The binder covered a loop and the adjoining, largely charged helix of a DUF910 domain-containing protein from an unclassified Lactobacillus. Leucines on this surface offered nonpolar contact amid acidic side chains, and two arginines lay toward the far end of the helix.

Target sequence: MFDVDKIKHYYNVLDLLKEFNIYIHLGSRLDDLELTEVELNRLYRAKLIDKKIYVRAMTIVEGEVRKEKGNE

Starting sequence of the 85-residue minibinder: EDAVRRRLRLILRRVRDLVRRVAEDRSRASIRKVMRILRRIARTIVRKFGRLGDPEVIREFYREILKFIRILRRLLRNDDDDDDD

Predicted structure:
């Protein structure tokens, strides 16, 4: 369904979640990022997104988390 | 004040939907991570919204977040009855 080549930035991951009526905005960047990880993992375990999409999206989100927790 | 109330109500709806999804999923790792997120929200709500909104609205939001945390904590525990003879 989703094209993995169009998932390049965090906002693309948010758009992916919107397709499942999942809206991320809890008031801080780190909270949003960590919630995004939870939702992506849930969608993958439910087989609603394939491994290629999951790995790409998680890679982007984990990069953003590292930036928030430390200077990377 | 009405904008703060609407914003907090929206956040609560998103948290409620999140808690339901995580409880149905039954992943202990996801439950623990969501609990950590919710605890952070509860700790910071007064700083983020306390000067912008009605204090009673802020307290109501805080209480609702704590209720969700308790739901998740209960799911994580083995609710052992230690009434063994």
């Amino acid at each position: 369904m989703f094209d993995v080549d169009k998932i390049k930035h965090y906002y693309n991951v948010l758009d992916l979640l919107k397709e499942f009526n999942i809206y991320i905005h809890l008031g801080s960047r780190l909270d949003d990022l960590e919630l995004t990880e939870v939702e992506l993992n849930r969608l993958y375990r439910a087989k609603l997104i394939d491994k290629k999409i999951y790995v790409r999206a998680m890679t982007i989100v984990e990069g953003e988390v590292r930036k928030e927790k430390g200077n990377e | 004040e009405d904008a703060v109330r609407r914003r907090l109500r929206l956040i609560l709806r998103r948290v409620r939907d999140l808690v339901r999804r995580v409880a149905e999923d039954r992943s202990r790792a996801s439950i623990r991570k969501v609990m950590r997120i919710l605890r952070r929200i509860a700790r910071t709500i007064v700083r983020k919204f306390g000067r912008l909104g009605d204090p009673e609205v802020i307290r109501e939001f805080y209480r609702e977040i704590l209720k969700f945390i308790r739901i998740l904590r209960r799911l994580l525990r083995n609710d052992d009855d230690d009434d063994d003879d």

All structures, and the effect of every mutation on binding, were computed rather than measured. Each candidate was compared with its parent sequence, the best design at that point.

The mutation p.Arg21Met replaced an arginine in binder helix 1 that formed a salt bridge with target Glu39 and lay against the like-charged target Arg42. In predicted binding, the variant fell far short of the parent sequence. No reliable complex was obtained, but losing the salt bridge probably cost more than relieving the repulsion gained.

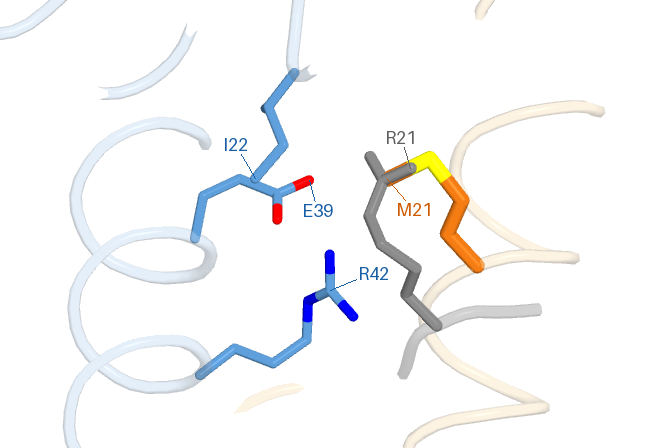
Binder p.Arg21Met, with the old side chain in gray, the new one in orange and target Ile22, Glu39 and Arg42 in blue. Here and below, any dashes link polar atoms that lie close in one sampled model; the discussion ignores those that don't recur across predictions.

The mutation p.Arg21Lys kept a positive charge at the position facing target Glu39. Binding was predicted to be impaired, and the binder could not be placed with confidence. Charge alone appeared insufficient, suggesting a need for arginine's reach or the multiple hydrogen bonds of its guanidinium group.

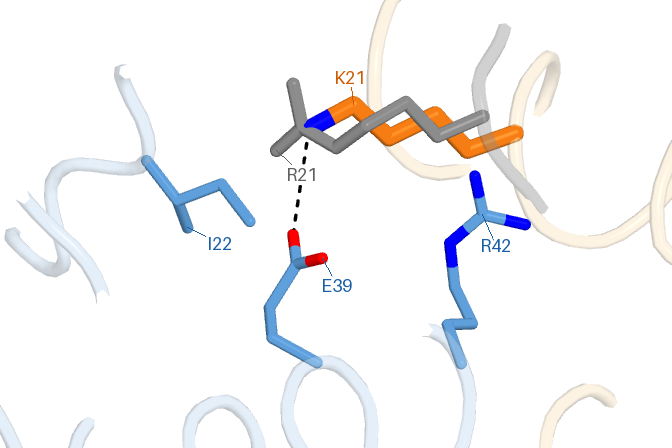
Binder p.Arg21Lys near target Ile22, Glu39 and Arg42.

The next candidate combined p.Arg21Met with p.Asp25Glu, removing the partner of target Glu39 and lengthening a helix 1 aspartate that touched target Arg42 and paired with target Arg45. It was modelled as a severely compromised binder. Its geometry was uncertain, and since the methionine alone had been very damaging, the effect of glutamate remained unknown.

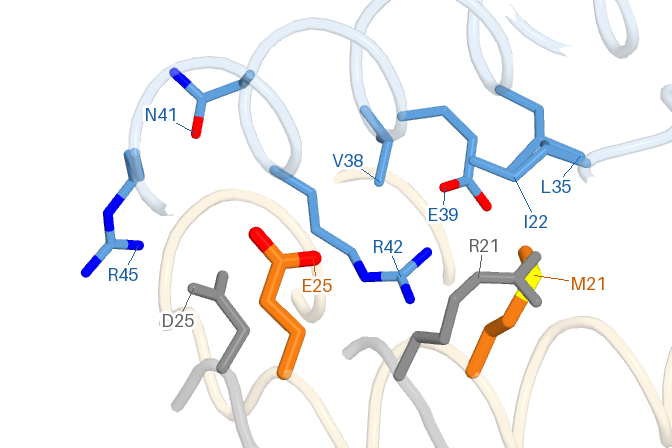
Binder p.Arg21Met and p.Asp25Glu opposite target residues including Glu39, Arg42 and Arg45.

In binder helix 2, p.Lys48Leu replaced a lysine hydrogen-bonded to the backbone of target Gly27. This variant was predicted to be much the weaker binder. No dependable arrangement emerged, although the inability of a leucine side chain to donate that bond offered a plausible cause.

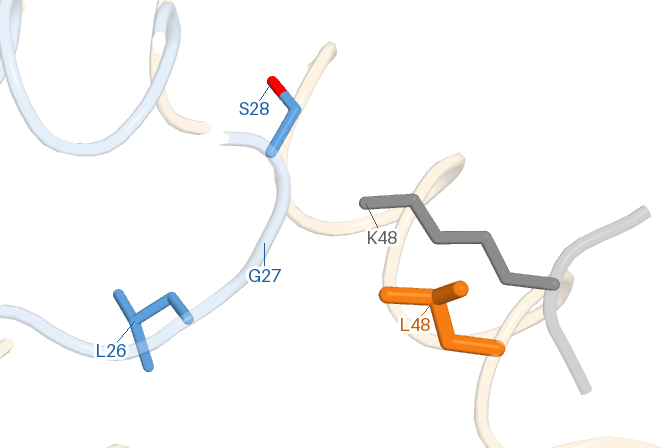
Binder p.Lys48Leu near target Leu26, Gly27 and Ser28.

Together, p.Arg14Lys and p.Ser27Glu altered a helix 1 arginine resting on target Tyr23 and a loop serine that grazed target Arg45. Next to the parent sequence, the variant was expected to bind worse. Its contacts could not be established, and neither mutation could be blamed individually.

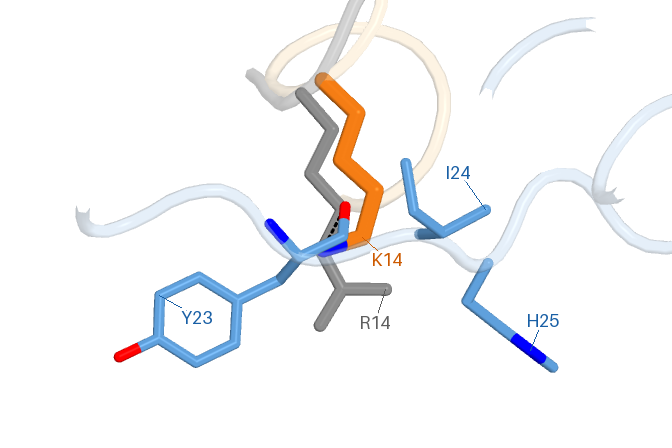
Binder p.Arg14Lys near target Tyr23, Ile24 and His25.

The mutation p.Arg14Thr exchanged the arginine on target Tyr23 for a short, branched residue bearing a hydroxyl. In computed binding, the variant far outperformed the parent sequence, and it was carried forward. Binder Thr14 hydrogen-bonded to the backbone of target His25 and nestled against target His25 and Leu26, while binder Leu10 gained contact with the same histidine. The smaller side chain probably let helix 1 fit the target loop more closely.

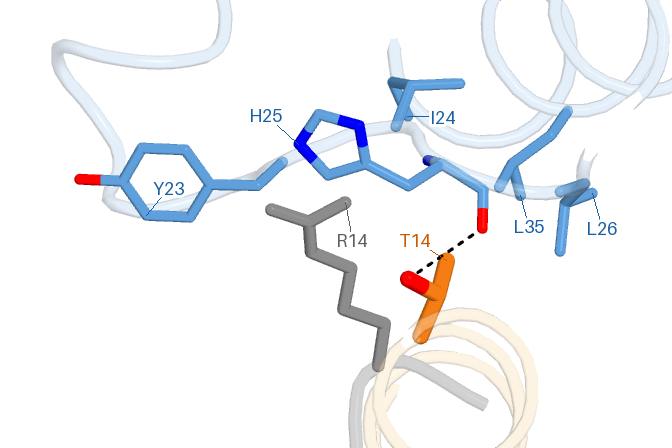
Binder p.Arg14Thr with target Tyr23, Ile24, His25, Leu26 and Leu35.

In the binder loop, p.Ser27Asn replaced the serine that only brushed target Arg45. Predicted binding was improved, and the mutation was retained. Asparagine made fuller contact with that arginine, presumably because it reached farther while remaining polar.

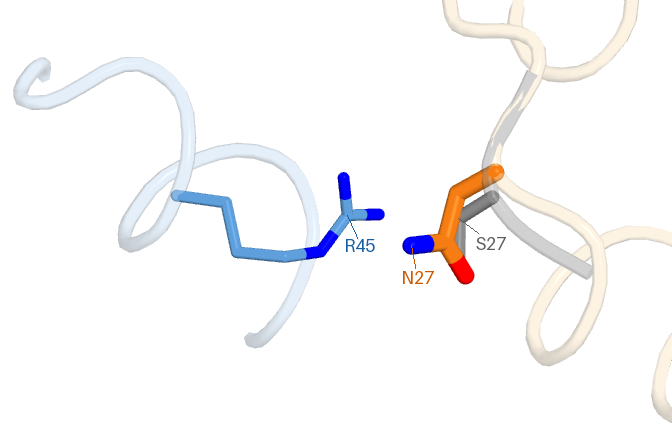
Binder p.Ser27Asn beside target Arg45.

The pair p.Thr14Lys and p.Ser30Thr changed the threonine engaging target His25 and Leu26 and a helix 2 serine hydrogen-bonded to target Arg45. The candidate behaved in the calculations as a greatly compromised binder. Binder Thr30 kept its hydrogen bond, whereas binder Lys14 merely skimmed the target loop and binder Leu10 lost target His25. This pointed to the long side chain at position 14, although the mutations were not separated on this parent sequence.

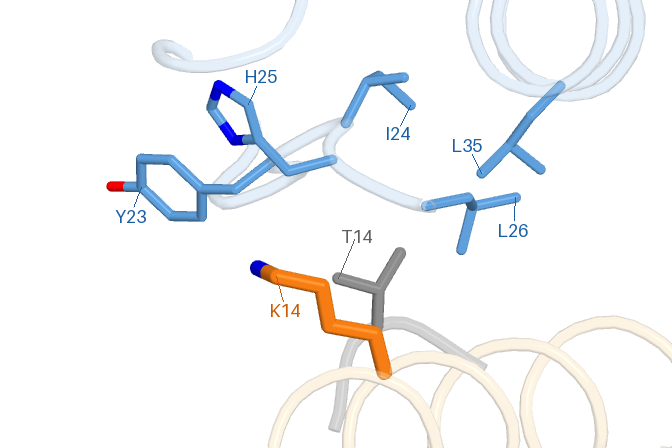
Binder p.Thr14Lys with target Tyr23, Ile24, His25, Leu26 and Leu35.

The p.Leu10Arg variant placed a charged residue where a helix 1 leucine met target His25. Its predicted binding was neither clearly stronger nor weaker, and the parent sequence stood. Arginine maintained the contact, perhaps through the nonpolar part of its side chain.

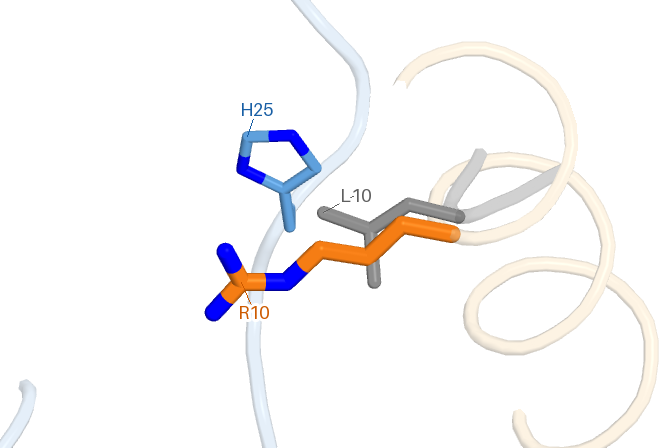
Binder p.Leu10Arg beside target His25.

The mutation p.Asp25Gln neutralized the residue that lay against target Arg42 and formed a salt bridge with target Arg45. Relative to the parent sequence, the variant was predicted to bind far worse. Glutamine hydrogen-bonded to the backbone of target Arg42, and binder Ile37 gained contact with target Leu35, but target Arg45 lost both the salt bridge and its hydrogen bond with binder Ser30. Those losses apparently outweighed the gains.

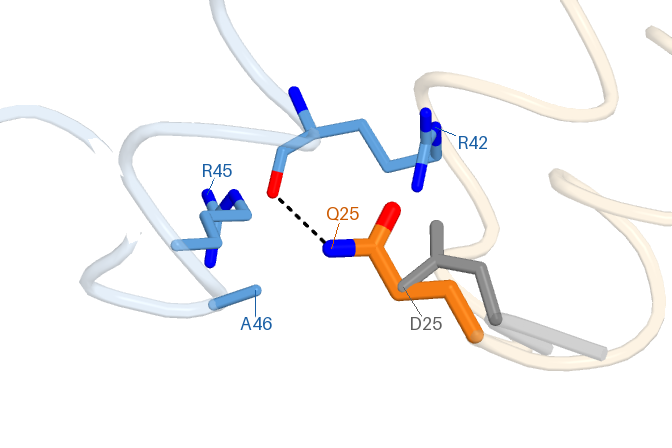
Binder p.Asp25Gln near target Arg42, Arg45 and Ala46.

Another candidate joined p.Leu10Arg to p.Leu18Ala, replacing helix 1 leucines that touched target His25 and Leu35, respectively. Its modelled binding surpassed that of the parent sequence, and both mutations were carried forward. Each new residue kept its partner, and binder Ile37 gained contact with target Leu35. Because p.Leu10Arg alone had been neutral, alanine was the likelier contributor, possibly by making room for closer packing around that target leucine.

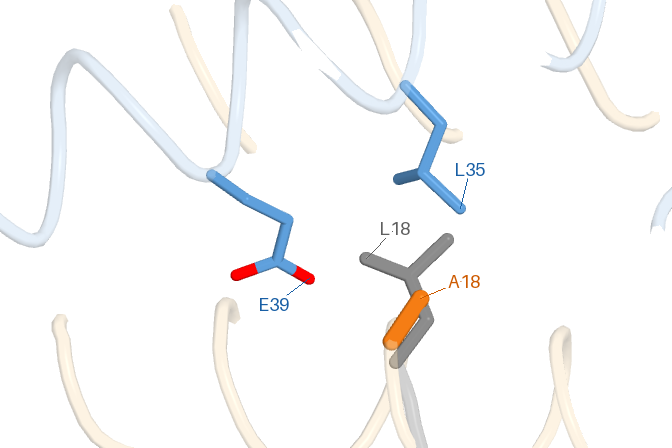
Binder p.Leu18Ala near target Leu35 and Glu39.

The mutation p.Ile11Val shortened a helix 1 side chain resting on target Leu26. Computed binding was essentially unchanged, and the mutation was not adopted. Valine still reached the leucine, so the extra carbon seemed dispensable.

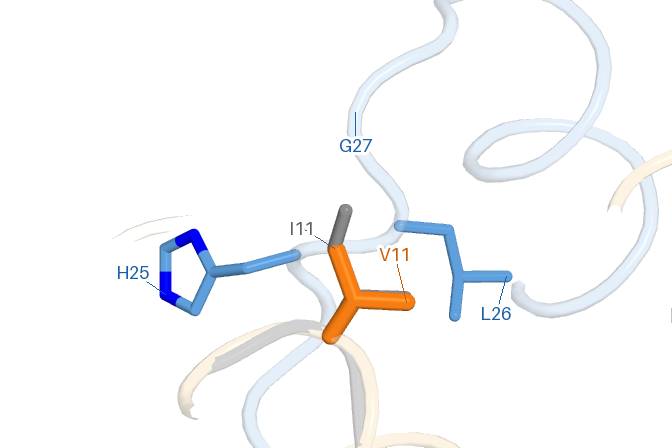
Binder p.Ile11Val near target His25, Leu26 and Gly27.

In helix 2, p.Arg36Asn replaced an arginine in marginal contact with target Glu34. The variant was modelled as a binder roughly equivalent to the parent sequence, which was kept. Asparagine made no persistent target contact, consistent with a peripheral position.

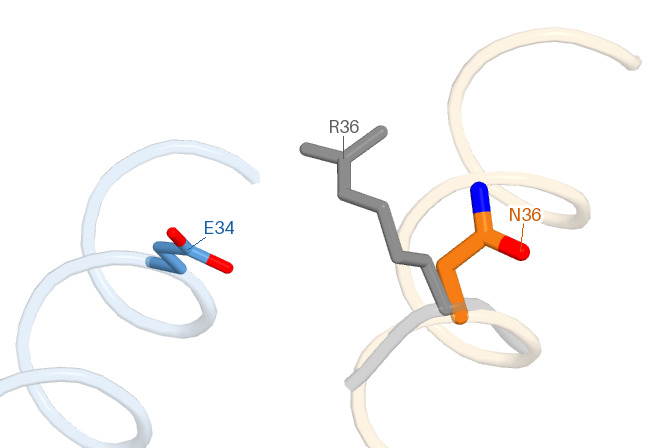
Binder p.Arg36Asn near target Glu34.

The mutations p.Asp2Arg and p.Lys33Ala changed a helix 1 aspartate with no stable target contact and a helix 2 lysine that lay across target Glu34 and Val38 and paired with target Glu37. The variant was predicted to be neither appreciably stronger nor weaker as a binder, and was set aside. Binder Arg2 remained unengaged, binder Ala33 scarcely reached target Val38, and binder Val34 lost contact with that valine. The contacts did not explain why these losses, including a salt bridge, were tolerated.

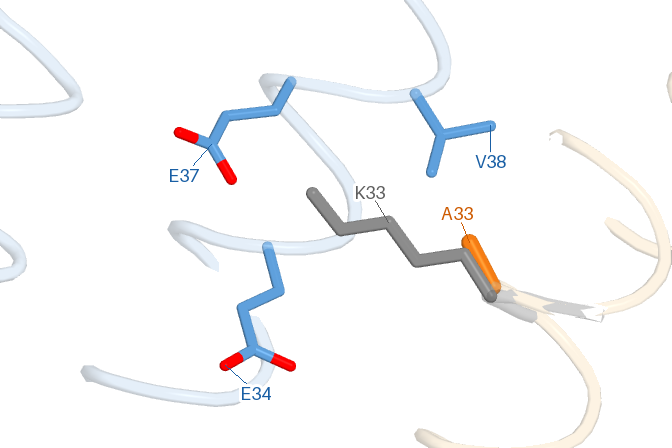
Binder p.Lys33Ala opposite target Glu34, Glu37 and Val38.

The mutation p.Arg10Ile substituted a branched hydrophobic residue for the arginine against target His25. The variant was expected to bind about as well as the parent sequence, which remained in place. Isoleucine preserved the contact, suggesting that charge mattered little there.

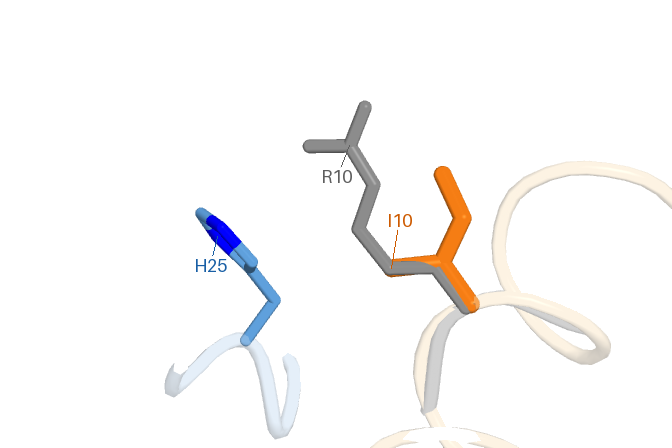
Binder p.Arg10Ile beside target His25.

With p.Arg10Thr, the same arginine on target His25 became small and polar. Predicted binding paralleled that of the parent sequence, and arginine was retained. Threonine also touched the histidine, which seemed to accept varied neighbors at this position.

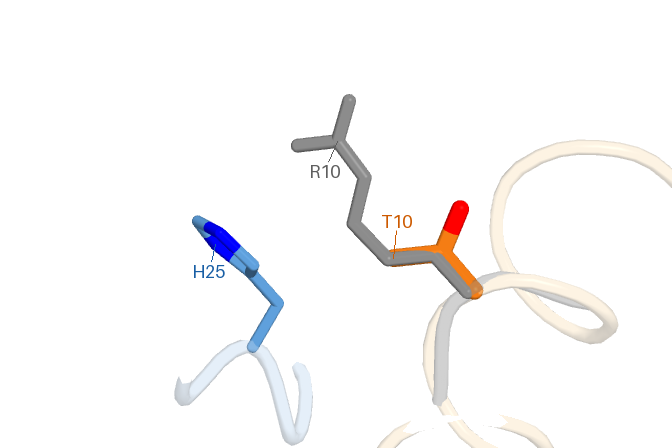
Binder p.Arg10Thr beside target His25.

The best design overall carried p.Leu10Arg, p.Arg14Thr, p.Leu18Ala and p.Ser27Asn. It was predicted to bind far better than the starting sequence, and its interface was modelled with confidence.

Final sequence: EDAVRRRLRRILRTVRDAVRRVAEDRNRASIRKVMRILRRIARTIVRKFGRLGDPEVIREFYREILKFIRILRRLLRNDDDDDDD

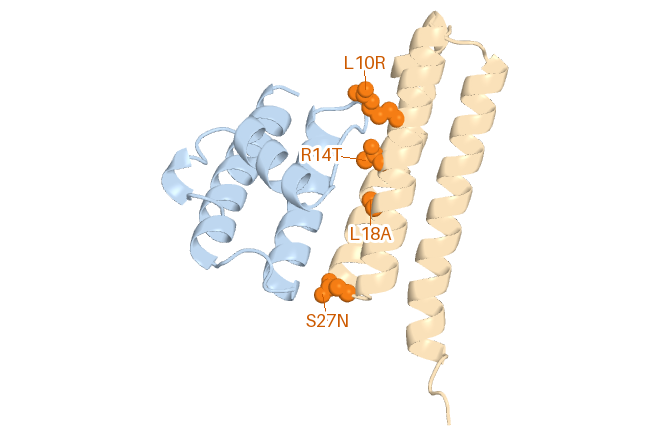
The final complex, with the target in pale blue, the binder in pale orange and side chains differing from the start as orange spheres.

Against the target loop, the predictions favored threonine at binder position 14, hydrogen-bonded to the backbone of target His25, over long basic residues. Target Leu26 was also covered by binder Ile41 and by either isoleucine or valine at position 11. Lysine was strongly preferred to leucine at binder position 48, although its hydrogen bond was not among the final contacts.

Along the target helix, the predictions favored a small residue at binder position 18 facing target Leu35, arginine at 21 for target Glu39, and aspartate at 25 with asparagine at 27 around target Arg45, where binder Ser30 added a hydrogen bond. Binder Ile37 and Arg40 supplied packing and salt bridges, respectively, at target Asp31 and Glu34, but were never varied. Binder positions 2, 10, 33 and 36 tolerated the substitutions tried. The changes to avoid were those that removed the polar contacts of binder Thr14, Arg21 or Asp25, and even lysine was predicted to be an inadequate substitute at position 21.